Target, an acyl-CoA thioesterase: MHLHQVRVYYEDTDAGGIVYYANYLKFMERARTEWLRELGFEQDTLMEQSIAFVVKHVEMHNYAPARFNQLLSIETRVVELKGASMTFQQIIKNEQGVTLVSGDIKVACVDLAVMKPKRLPRTLLGEISRVI

Starting design, an 84-residue minibinder: RINEILYKLAEESSKRLQRVLGHGPTFPFYMHIYDDDDDDDDDGAKVKFVVDEDLSDKQKKQIEEIAEDMEKSFKKLRKELKKQ

The two are predicted to dock like this:
């Protein structure tokens, strides 16, 4: 399980200080990027190998709003690993540990050049399998 | 590229949704963006906002329109990417 922290800025919110749900998706993507980095896989290096991750499916549940100036914790874990896709469970909590948002995010590995499914590199599959 | 389009569409719908509700989402809802990546046509993308509140008929209609607009945009994008 990986932890990533994000401060809510005014630009993330409406006039009332409530985070737009689209920004939760962006926070979750940053968390997945940092999770992958900690496994030794930089996204720019993967792109050089014509490897990209495309979001195929999002199921997001909003339980309570995140507000301006809160420090959010995004928890990330892989709950399903396949040869060309991964499913993440990501949970956003406030400083009190209250769950504000949960998301089930499925990403597919694709070949950047042709935008077709591509198998995850064997080394990446090995690293992910070790930490699940 | 496609993830950037997802976030842009989500941003637009977020603003529309919060305008319809008069506040940010404070209720459970979910968004199911893709149903089947290899689907041929009309069933390729689905967007659904499940709202657990007692809404007016006008609000319900507006929320359905937001979801439909997103679905149309994703379906158009999927057809462009398929190239078949």

The site has a helical part, including target Y21, A22, L25, K26 and E29, and a strand running from target A52 to N62, with loop residues such as D14 and Y20 nearby. The binder lays its first helix across the helical part and its first strand beside the target's strand. All structures and binding effects described here are computed predictions, not measurements.

Trial 1 makes S14→W and D37→E in the binder. S14 sits against target Y20 and Y21 and hydrogen-bonds to the backbone of Y21 and A22, while loop residue D37 grazes target K56. The design is a poorer predicted binder, and both mutations are dropped. The model cannot place it reliably, perhaps because tryptophan overfills the serine's space.

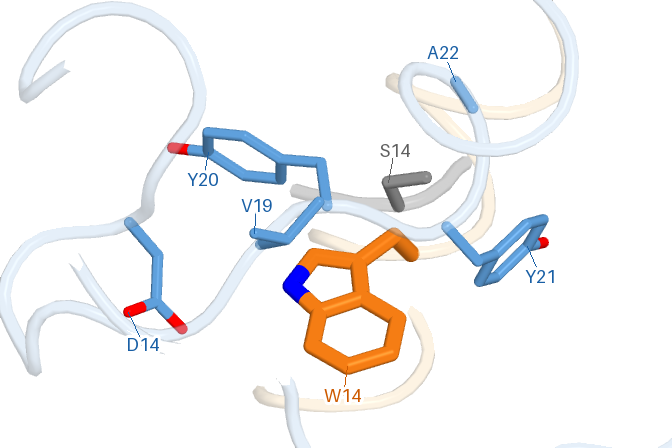
S14→W near target Y20, Y21 and A22, with the old side chain gray, the new one orange and target residues blue. Each close-up shows one of several predicted models, with close polar atoms joined by dashes; the description keeps to bonds found in a majority of the models.

Trial 2 tries A10→E and D37→R. A10, in the first helix, rests on target Y21 and A22, and D37 lies at the edge of target K56. The design is far less likely to bind, by the model, and no dependable pose emerges. Burying a charge against an aromatic ring could be costly, as could putting arginine near lysine.

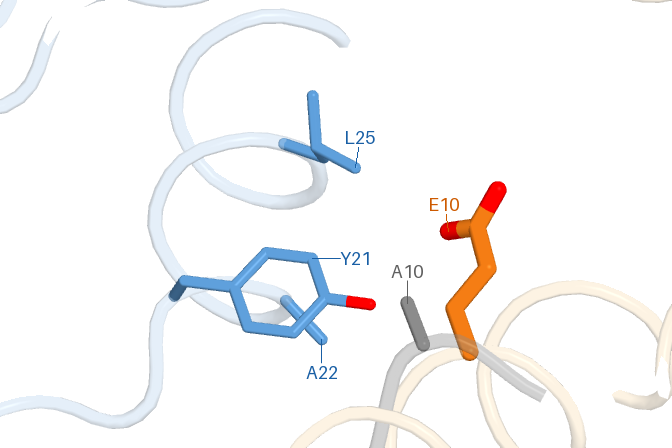
A10→E beside target Y21, A22 and L25.

Trial 3 makes only M31→L, at a strand position touching target Y21. The modelled interface improves, and this becomes the best design so far. L31 keeps that contact, reaches target M60 and forms a backbone hydrogen bond with it. The branched, less flexible leucine probably helps seat the strand.

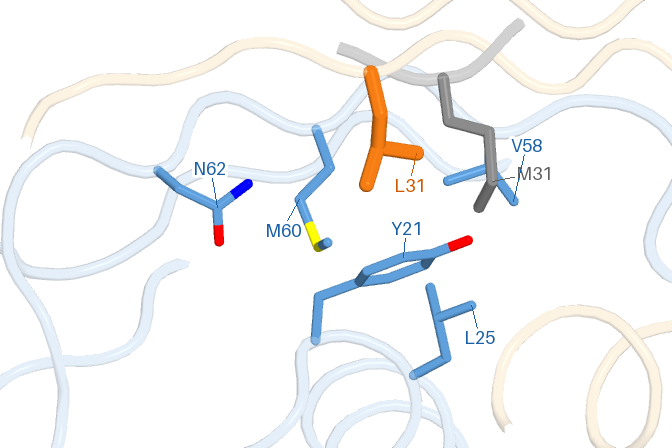
M31→L among target Y21, L25, V58, M60 and N62.

Trial 4 combines Y30→T and D37→L. In the current design, Y30 lies over target E59 and H61, and D37 forms a salt bridge with target K56. The result is predicted to bind more tightly, so both mutations are carried forward. T30 hydrogen-bonds to target H61, and L37 trades the salt bridge for nonpolar contact with target V54. Either change could account for the gain.

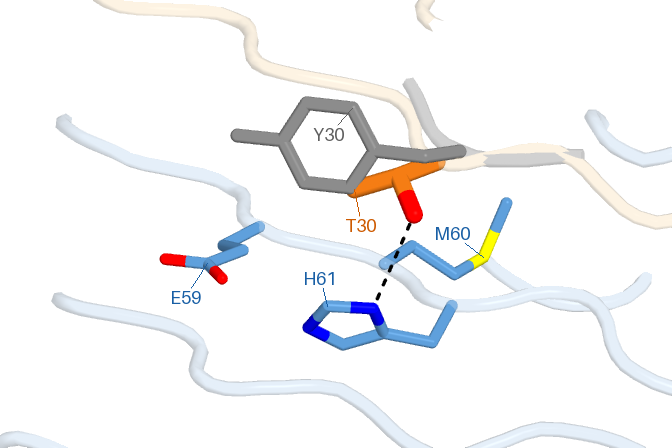
Y30→T beside target E59, M60 and H61.

Trial 5 brings Y7→L, H23→Y and L81→W. Y7 spans target L25, K26 and E29 and hydrogen-bonds to E29; H23 hydrogen-bonds to target D14; L81, in the second helix, has no lasting contact. The calculation disfavors the set. W81 reaches target M115, but Y23 touches D14 without bonding, and both L7 and binder N3 lose hold of E29. The missing polar bonds may outweigh the added contact.

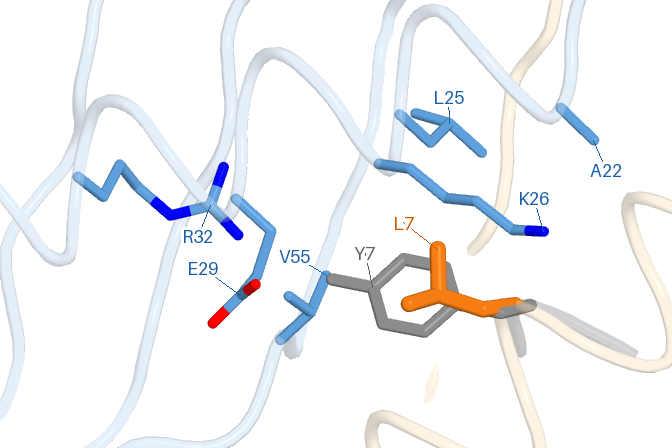
Y7→L near target L25, K26 and E29.

Trial 6 tests I33→L, where the binder's backbone pairs with target V58. The modelled interface deteriorates, and I33 stays. The backbone bond survives, while binder H32 shifts from target E59 to H57. These contacts do not clearly explain the decline.

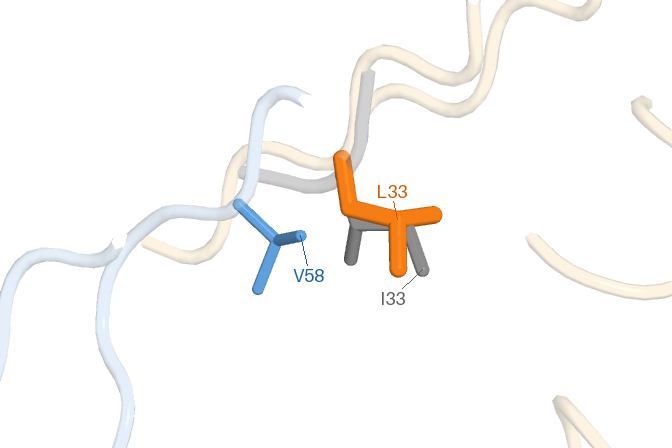
I33→L opposite target V58.

Trial 7 makes L6→P, D38→L and F49→I. L6 touches target V55, D38 touches target P117, and F49, on the second strand, meets target Y21. The design is predicted to bind much more weakly. L38 adds target V110, but P6 loses its contact, I49 hardly reaches Y21, and binder N3 loses its hydrogen bonds to target E29, F53 and V55. Proline, lacking a backbone NH, may distort the start of the helix.

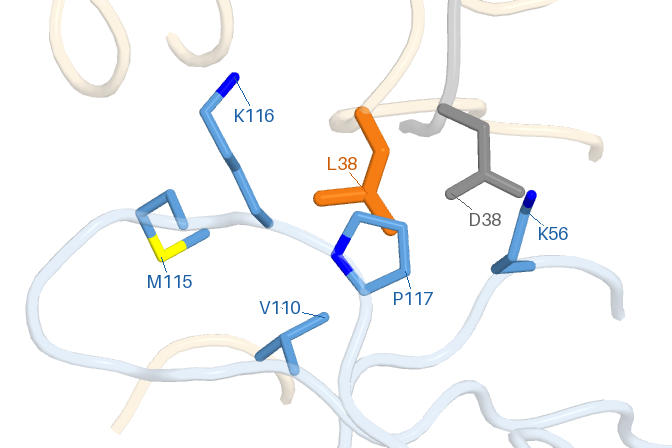
D38→L near target K56, V110 and P117.

Trial 8 introduces A10→V, S13→Q and D38→N. A10 nestles against target Y21 and A22, S13 hydrogen-bonds to Y21, and D38 lies on target P117. This is a much poorer predicted binder, with no trustworthy pose. As in the first two trials, a small residue facing Y21 has grown, which suggests crowding, though other mutations came along each time.

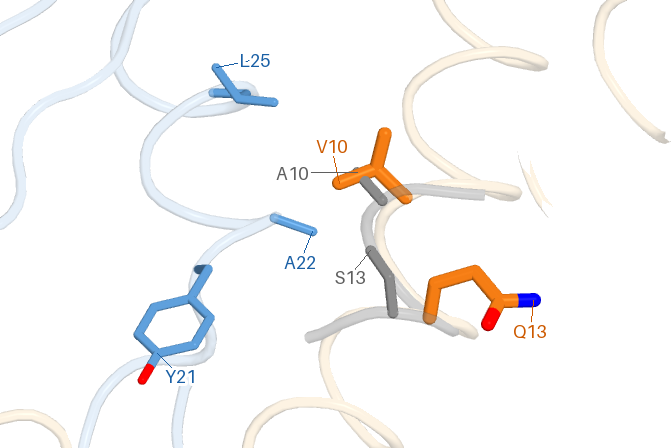
A10→V and S13→Q around target Y21, A22 and L25.

Trial 9 pairs K15→I with F29→K. K15 leans on target Y20, and F29 contacts target Y21 and N62 while pairing with the N62 backbone. The design is less likely to bind, by the model. I15 still meets Y20, but K29 retains only the backbone pairing, so the missing ring is the likelier cause.

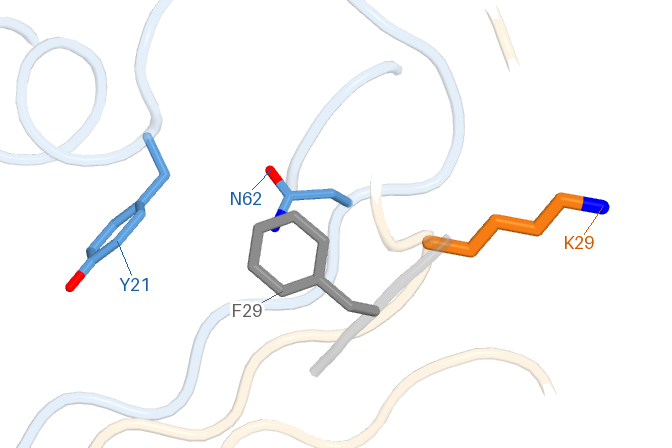
F29→K beside target Y21 and N62.

Trial 10 makes I2→P, I33→L and D36→N. I2, just before the first helix, touches target V54 and M115; I33 pairs with target V58; D36 brushes target K56. The calculation favors this design, and it becomes the best so far. P2 moves onto target A52, L33 now also rests against V58, N36 has no regular partner, and binder E11 gains a salt bridge to target K26. Since I33→L alone was disfavored, the benefit probably comes from the other mutations or the combination. Proline may suit this loop by stiffening the entry to the helix.

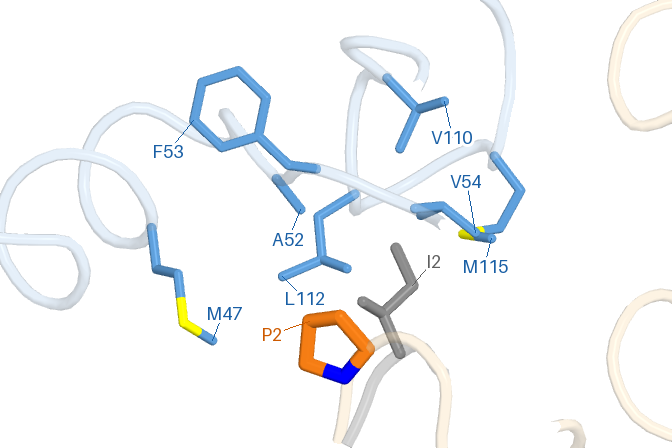
I2→P near target M47, A52, V54 and M115.

Trial 11 tries Y7→K, G24→P and D35→E. Y7 covers target L25, K26 and E29, G24 skims target I18, and D35 pairs with the backbone of target K56. The modelled interface deteriorates sharply. K7 forms a salt bridge with E29 but gives up L25 and K26, and binder N3 loses its bond to E29. P24 meets I18, and E35 keeps the pairing. A charge pair seems a poor substitute for the ring's broad contact.

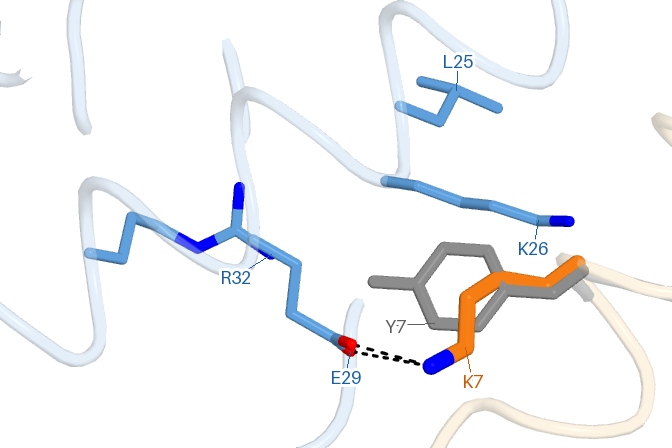
Y7→K facing target L25, K26, E29 and R32.

Trial 12 makes D38→I, replacing a loop residue that touches target P117 and now forms a salt bridge with target K56. Predicted binding is essentially unchanged, and D38 stays. I38 contacts target V110 and P117, so the nonpolar gain may simply offset the lost salt bridge.

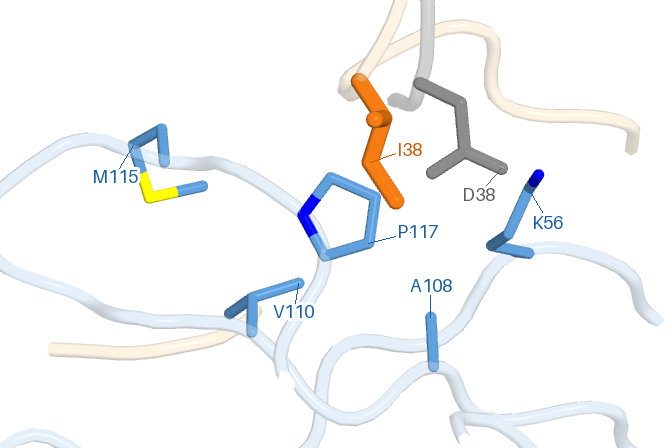
D38→I near target K56, V110 and P117.

Trial 13 combines P28→V and F49→T. P28 lightly contacts target N62 and Y63, and F49 leans on target Y21. The calculation strongly disfavors the pair. The binder shifts: V28 lands on target E59, T49 loses contact, and binder F29 no longer pairs with target N62. Losing the proline's rigidity or the phenylalanine's bulk could each unseat the strand.

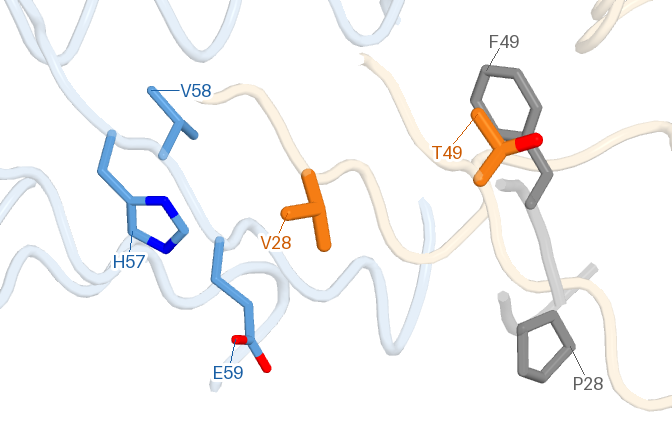
P28→V and F49→T with target H57, V58 and E59, the old binder laid onto the new pose.

Trial 14 makes A10→G and R78→E. A10 sits on target Y21 and A22, while R78, in the second helix, just reaches target M115. The design is predicted to bind more weakly. G10 scarcely meets its partners, and E78 has none. Glycine removes a methyl group and tends to loosen helices, so alanine may be the size that fits.

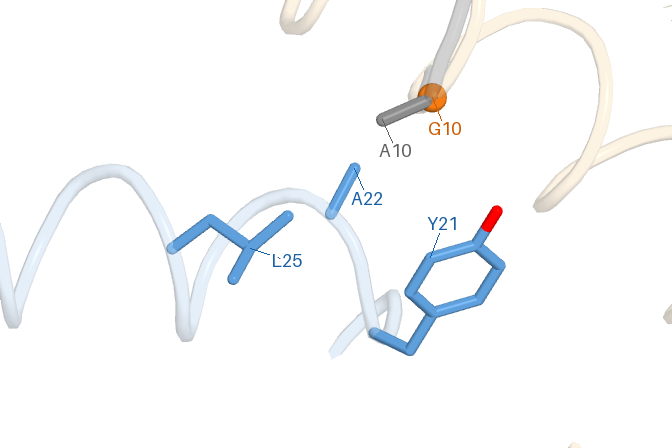
A10→G beside target Y21, A22 and L25.

Trial 15 tests F29→A alone, removing the ring that touches target Y21 and N62. The result is a poorer predicted binder. A29 keeps the backbone pairing with N62 but loses the side-chain contacts, which supports a role for the ring itself.

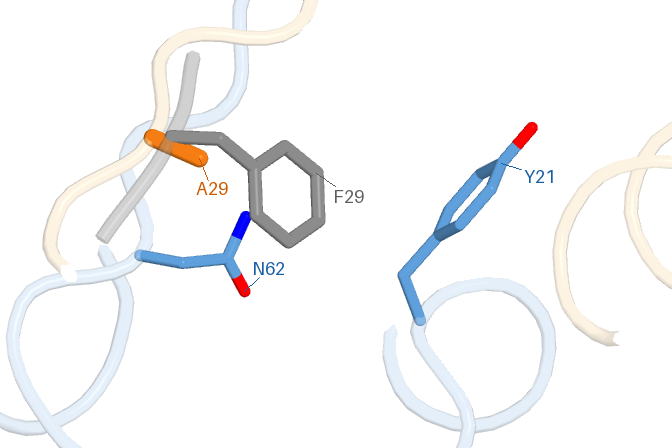
F29→A beside target Y21 and N62.

Trial 16 brings Y7→Q and T30→L. Y7 lies along target L25, K26 and E29, and T30 hydrogen-bonds to target H61. The modelled interface deteriorates. Q7 touches K26 and bonds to the backbone of target A22 but leaves L25 and E29, while L30 contacts target E59 and H61 without bonding. Each gives up a hydrogen bond that may matter.

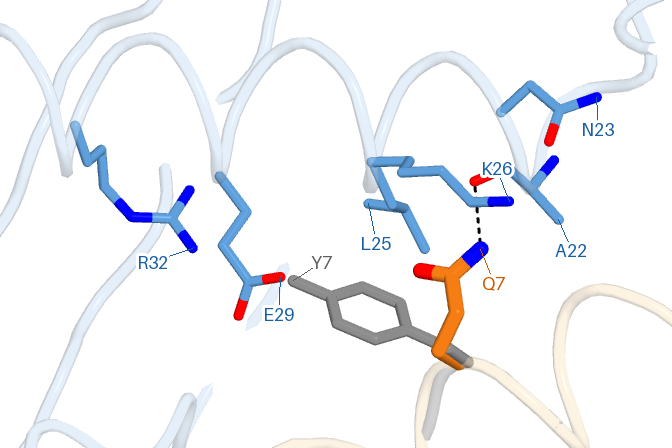
Y7→Q among target A22, L25, K26 and E29.

Trial 17 makes H23→Y and F27→V, at loop positions that currently have no sustained contact with the target. The design is more likely to bind, by the model, and both mutations are kept. Y23 lies against target D14 and A15, V27 stays clear, and binder P2 gains target M47. The larger ring plausibly helps, although it also appeared in the disfavored trial 5 and is never tested alone.

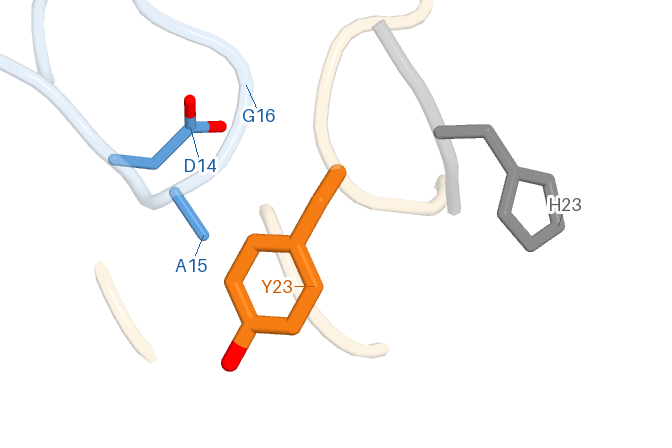
H23→Y beside target D14, A15 and G16.

Trial 18 tries Y7→K, E11→R and L33→R. Y7 covers target L25, K26 and E29; binder E11 touches target A22 and forms a salt bridge with K26; L33 pairs with target V58. The design is predicted to bind far more weakly. K7 and R11 make only glancing contact, though R33 keeps the backbone pairing. Positive charges near target K26 probably bring repulsion where there was attraction.

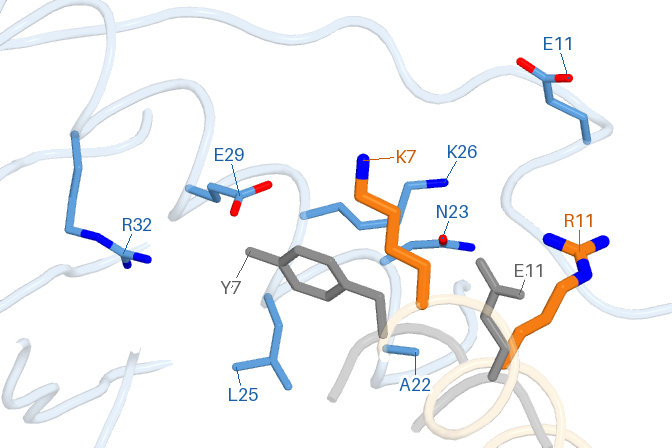
Y7→K and E11→R near target A22, K26, E29 and R32.

Trial 19 makes Y7→W and F29→M. Y7 hydrogen-bonds to target E29 and touches L25 and K26, while F29 meets target Y21 and N62. The calculation disfavors the pair. W7 touches K26 and E29 but loses L25 and the hydrogen bond, and M29 keeps only its backbone pairing. Bulk alone apparently does not reproduce the fit of the original rings.

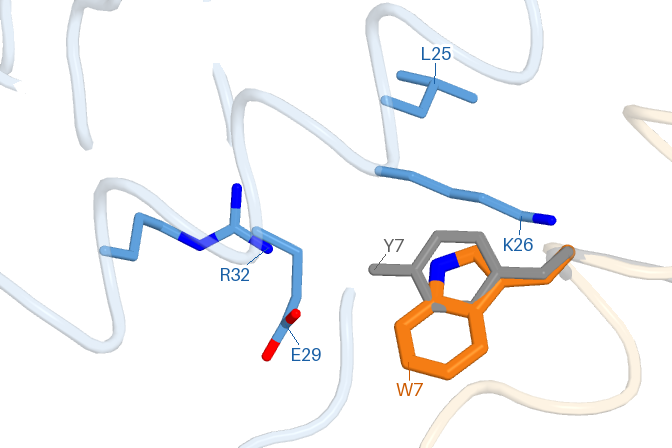
Y7→W against target L25, K26, E29 and R32.

The best design overall comes from trial 17. It carries I2→P, H23→Y, F27→V, Y30→T, M31→L, I33→L, D36→N and D37→L, has a confidently modelled interface, and is a far better predicted binder than the start.

Final design: RPNEILYKLAEESSKRLQRVLGYGPTVPFTLHLYDNLDDDDDDGAKVKFVVDEDLSDKQKKQIEEIAEDMEKSFKKLRKELKKQ

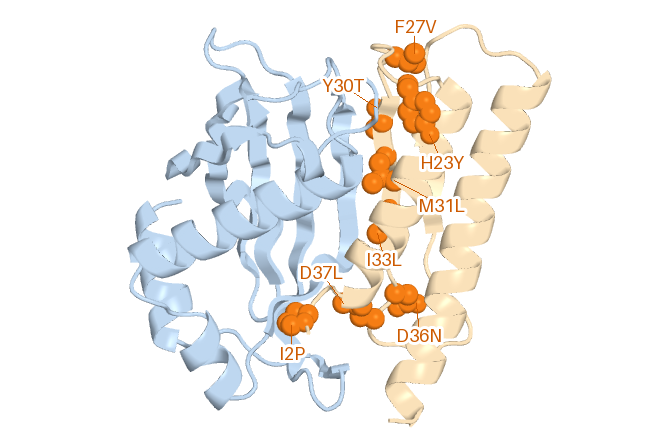
The final complex, target pale blue and binder pale orange, with side chains that differ from the start as orange spheres.

The predictions favor a binder that surrounds target Y21, with small residues on the helix (A10, S13, S14) and large nonpolar ones on the strands (F29, L31, F49). Single mutations support phenylalanine at 29 and leucine at 31, while most other preferences are inferred from combinations. Along the target helix, the model prefers tyrosine at binder position 7 to cover L25 and K26 and bond to E29, with binder E11 opposite K26. Binder N3 links target E29 to the backbone of F53 and V55.

Binder positions 29, 31, 33 and 35 pair through their backbones with target N62, M60, V58 and K56, and T30 offers a hydroxyl to target H61. At the rim, the favored design has nonpolar P2 and L37 by target A52 and V54, and aromatic Y23 by target D14 and A15. The calculations argue against enlarging the small helix residues, glycine at 10, proline at 6, replacing the rings at 7, 29 or 49, and placing positive charge near target K26.